The target is a bacterial N-6 DNA methylase.

Target sequence: MEALNKFDSLTWRQYRIGDLFKKLDGKKATKKNVRKYRDQEFSTPVVYCKFGDNGIMYWGRKGEFATHENAISVIYNGAIAAGKVYAQKEPTGILAESYFIAPRSDNRDHDLNLFFSTAMEKVLYPKYSRDFLATWAGKVENDLIFLPTANNGGIDYEFIPPFISGLKKLAIKDVVDFADRRIAATEQVISS

Starting binder: MIIELLEKVLSKSLDEIDEKIDKIAKENGEDFFDPELQWIMDEKIRLLLDVVFDVFAAKYFKK

Every structure and binding outcome here is a computed prediction, not a measurement.

Which way, if any, do the binder mutations P35K and W39R move predicted binding? Upward, and this mutant becomes the incumbent. The binder trades tryptophan's broad contact with target P45, D53, N54, I56 and W59 for an arginine resting against I56. Both new side chains form salt bridges with target E90, which may outweigh their closeness to the target's positive R38.

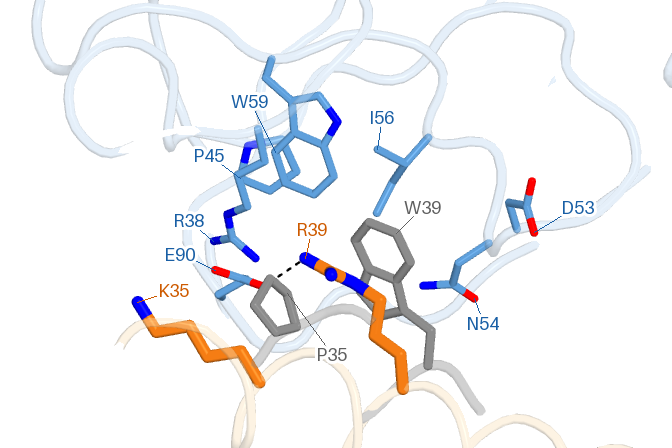
P35K and W39R near target R38, I56, W59 and E90, with old side chains gray, new ones orange and target residues blue. Only one of the repeated predictions is pictured each time, with dashes for its possible hydrogen bonds; the text counts only contacts that most of the models share.

Is the D18W, K44L, R46K mutant predicted to improve on the incumbent? Yes, and all three mutations carry forward. Binder position 18 loses a salt bridge to target R182 but spreads across V175, F178 and A179, a nonpolar patch suited to tryptophan. Binder L44 still touches target A171, while K46 keeps the bonds to target E121 and the V85 backbone, dropping those to S117 and T118. No single mutation can take the credit.

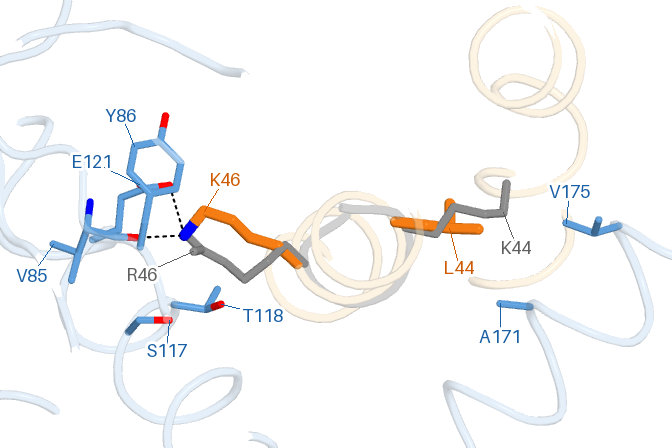
R46K and K44L with target V85, S117, T118, E121 and A171.

Do F32A and D50S damage the interface? No, predicted binding holds, and the incumbent stays. Binder F32 lies across target R38, D39, Q40 and S43, whereas alanine reaches only R38. Serine swaps the salt bridge to target K122 for a hydrogen bond.

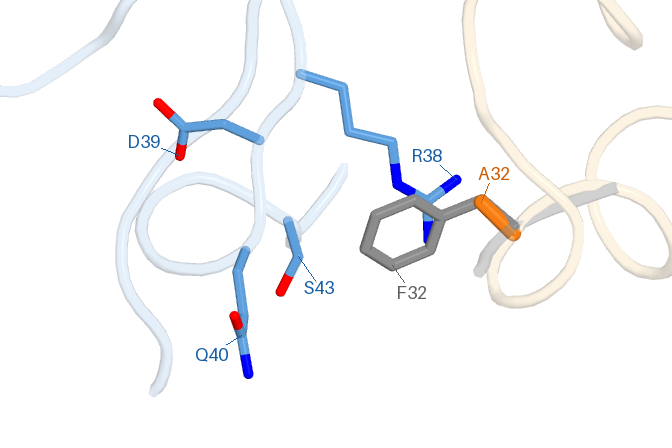
F32A beside target R38, D39, Q40 and S43.

Any binding penalty from E36R, R39Y and F56N? Yes, a large predicted one. The binder loses its salt bridges from position 36 to target R38 and from 39 to target E90. Asparagine hydrogen-bonds to target W12 but leaves F146, so lost charge pairing and lost aromatic contact may both contribute.

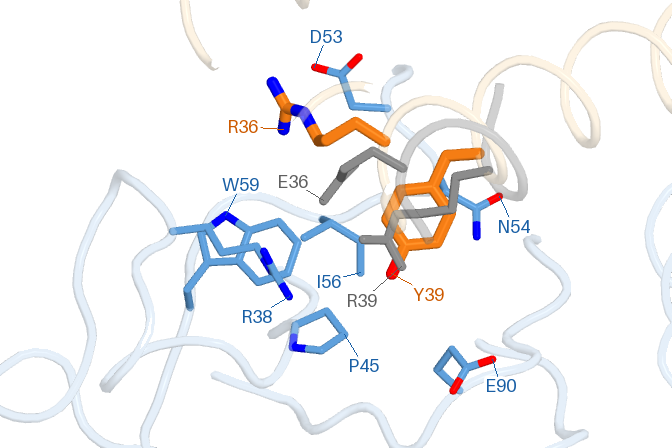
E36R and R39Y among target R38, N54, I56, W59 and E90.

Where do L10F and F56L take modelled binding? Sharply downward. The larger ring at binder position 10 leaves target L170 and D174 for V175, keeping A171. Leucine at 56 still touches target W12 and F146. Poorer shape fit is plausible, though the contacts hardly explain so large a drop.

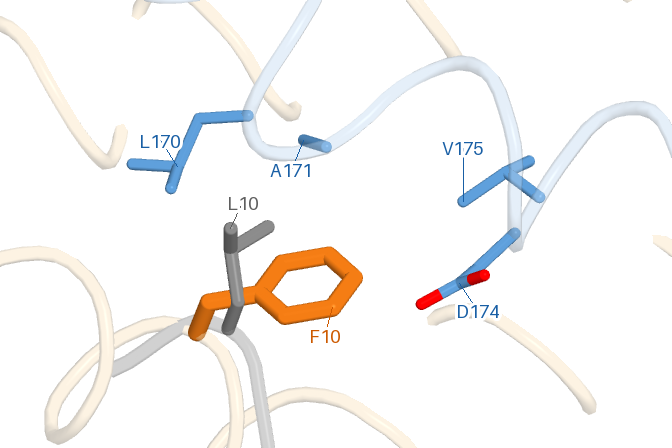
L10F against target L170, A171, D174 and V175.

Should we expect L49I with D50S to beat the incumbent? Yes, the prediction improves, and this mutant takes over. Isoleucine stays in the largely hydrophobic patch of target L114, F115, T118 and I164, giving up L167, and serine again hydrogen-bonds to target K122. D50S brings no net gain alongside F32A, so L49I may be the helpful change, unless F32A masks a benefit.

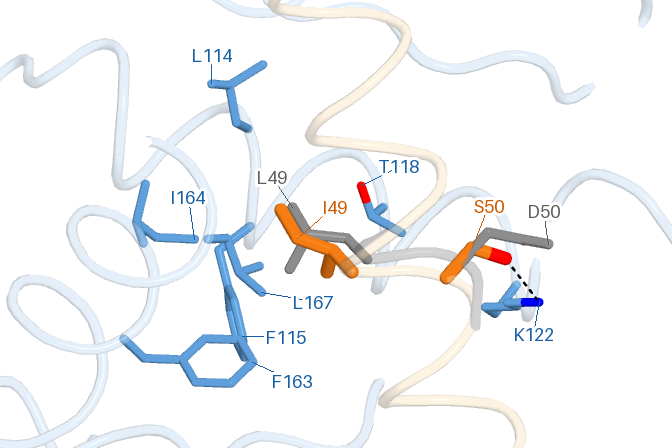
L49I and D50S with target L114, F115, T118, K122, I164 and L167.

Does the interface suffer under F32K and F56M? Yes, predicted binding falls steeply. Methionine keeps target W12 and F146 and adds F7. Lysine abandons target D39, Q40 and S43, touching only R38. Since alanine loses the same contacts in a mutant that holds steady, a positive charge beside that arginine may be the trouble.

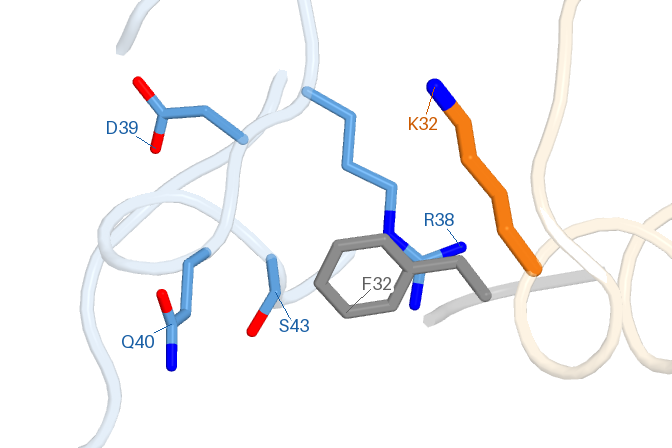
F32K beside target R38, D39, Q40 and S43.

Is there a cost to D15E and F56M? None is predicted, and no bonus either, so neither is kept. Either acid at binder position 15 only grazes target F178. Methionine preserves the contacts with target W12 and F146, which points to F32K as the likelier culprit in the previous mutant.

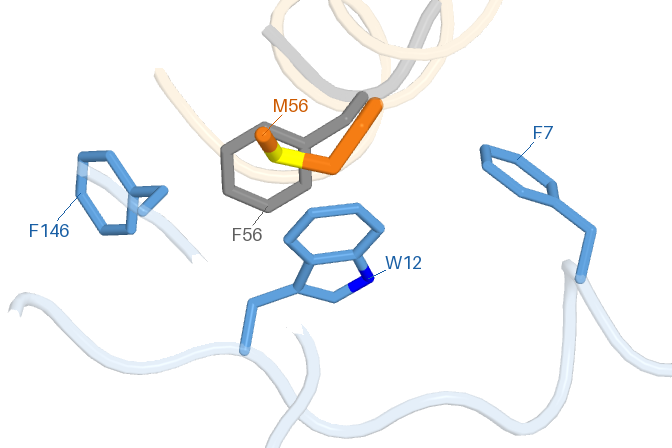
F56M with target F7, W12 and F146.

In what direction do I3R and W18V shift computed binding? It stays about level, leaving the incumbent in place. Arginine gives up target L4 but hydrogen-bonds to N5. Valine keeps only F178 of the tryptophan's target patch. Either both changes are tolerated or their effects cancel.

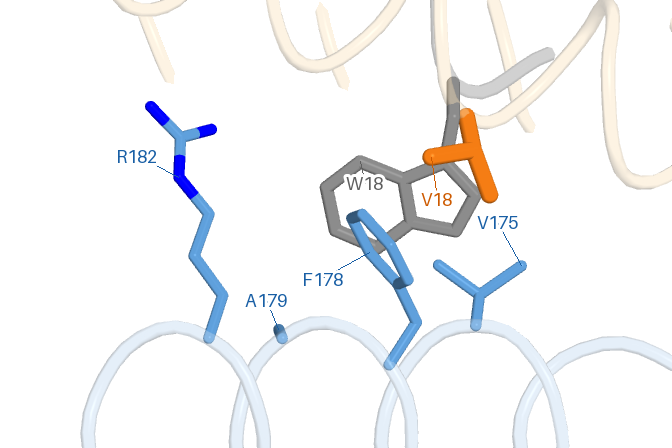
W18V facing target V175, F178, A179 and R182.

Are K35W, D42F and F56Y together a predicted improvement? No, a big step backward. The new rings at binder positions 35 and 42 touch more of the target, but sacrifice the salt bridge to its E90 and the hydrogen bond to its H110. Tyrosine leaves target W12 and F146 for F7 and D8, perhaps because its hydroxyl fits the aromatic site poorly.

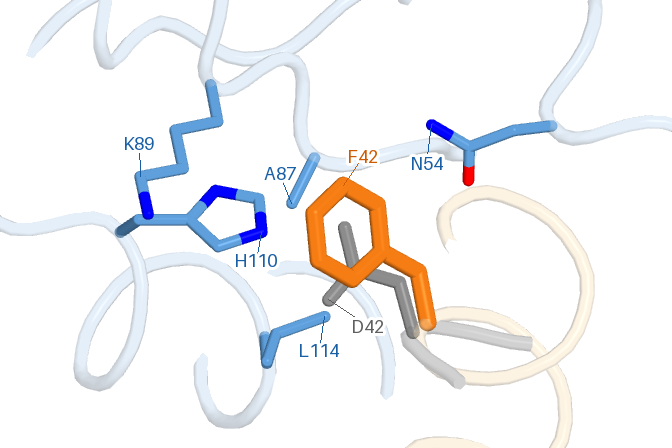
D42F among target N54, K89, H110 and L114.

Does pairing I3R with F56M harm the interface? No, binding is expected to hold, though the incumbent stands. This time arginine touches target M1 and L4, as isoleucine does, and methionine again meets target W12 and F146. Its flexible, nonpolar chain seems a fair substitute for phenylalanine.

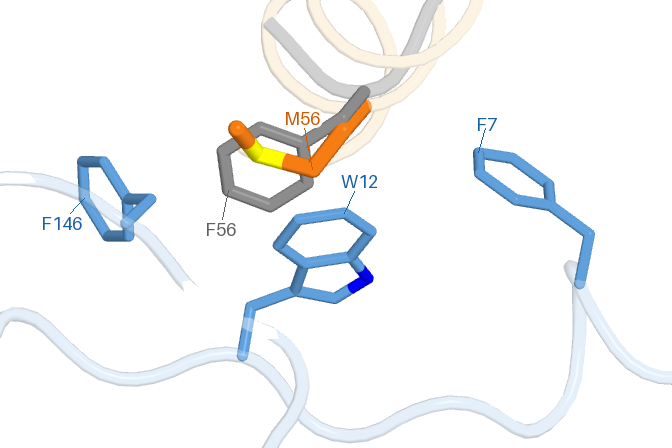
F56M next to target F7, W12 and F146.

Any penalty for E7F, D22Q and E36L? Yes, a heavy one in the prediction. Phenylalanine removes a like-charge pairing with target D174 and reaches L170. However, the binder's D22 and E36 form salt bridges with target R182 and R38 respectively, and their neutral replacements find no lasting partner. Those losses probably outweigh any relief.

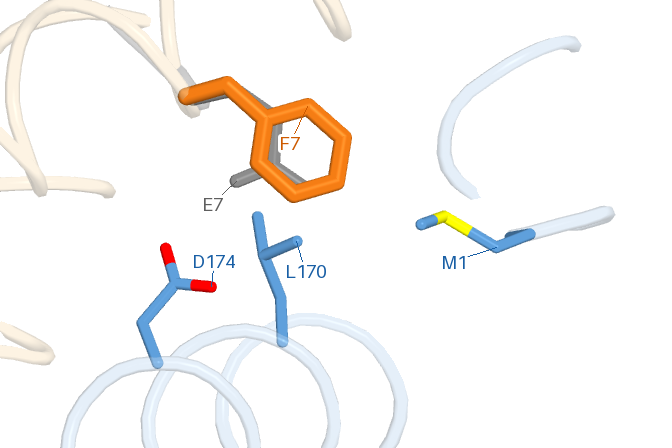
E7F near target M1, L170 and D174.

Which way does predicted binding go with Q38Y and F56K? Far downward. Binder Q38 rests against target K89, while tyrosine makes no consistent contact. Lysine touches target F7 and W12 but loses F146, and placing a charge among these rings is probably costly.

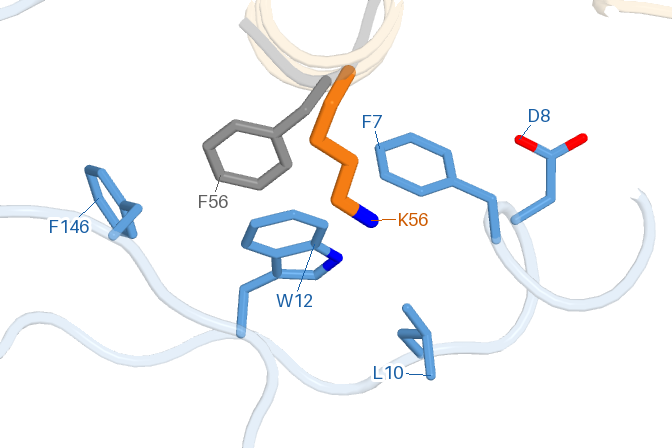
F56K amid target F7, D8, W12 and F146.

Does the W18M, D22E, D42Y mutant outdo the incumbent? No, it is predicted to be roughly equal and is set aside. Methionine covers target F178 and A179, and glutamate preserves the salt bridge to target R182. Tyrosine stays against target H110 and L114 without the hydrogen bond, suggesting that bond is dispensable.

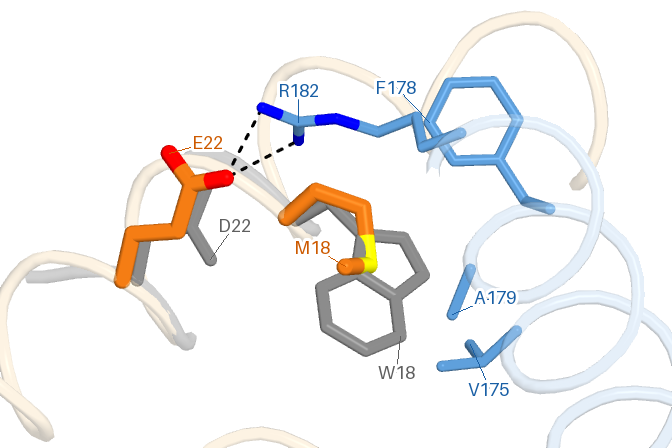
W18M and D22E along target V175, F178, A179 and R182.

Do D15W and V55M hurt the interface? Yes, modelled binding suffers, and both are dropped. Tryptophan makes fuller contact with target F178 than aspartate does, and methionine touches target F7 just as valine does. The contacts leave this decline unexplained.

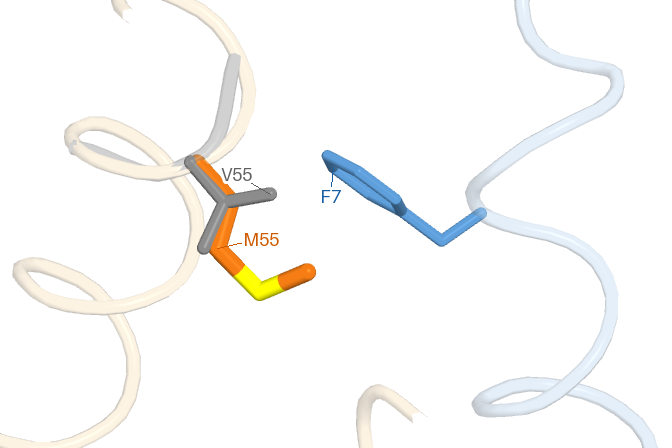
V55M beside target F7.

The best design overall carries D18W, P35K, W39R, K44L, R46K, L49I and D50S, and is predicted to bind far better than the starting binder.

Final sequence: MIIELLEKVLSKSLDEIWEKIDKIAKENGEDFFDKELQRIMDELIKLLISVVFDVFAAKYFKK

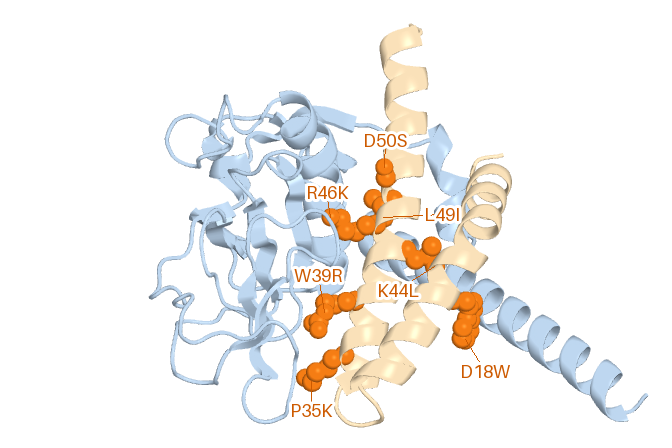
The final complex, with the target pale blue, the binder pale orange and side chains that differ from the start as orange spheres.

So what does this target want? The predictions favor a hydrophobic face on the binder's second helix, where I45, L48, I49, V52 and F53 cover the surface around target L114, F115, F163 and L167. Binder position 56 does best with phenylalanine or methionine against target W12 and F146. On the binder's first helix, L10, L14 and W18 line the target helix from L170 to A179, though smaller nonpolar residues seem acceptable at 18.

Around that core, the predictions favor complementary charges: binder K35 and R39 for target E90, K46 for target E121, E36 for target R38, and an acid at 22 for target R182. Serine suffices at binder position 50, with D54 still pairing with target K122.

The changes to avoid are inferred from mutants with several mutations at once: trading the salt bridges at binder positions 22, 35, 36 and 39 for uncharged or repelling side chains, putting lysine at 32 or phenylalanine at 10, and using asparagine, leucine, tyrosine or lysine at 56.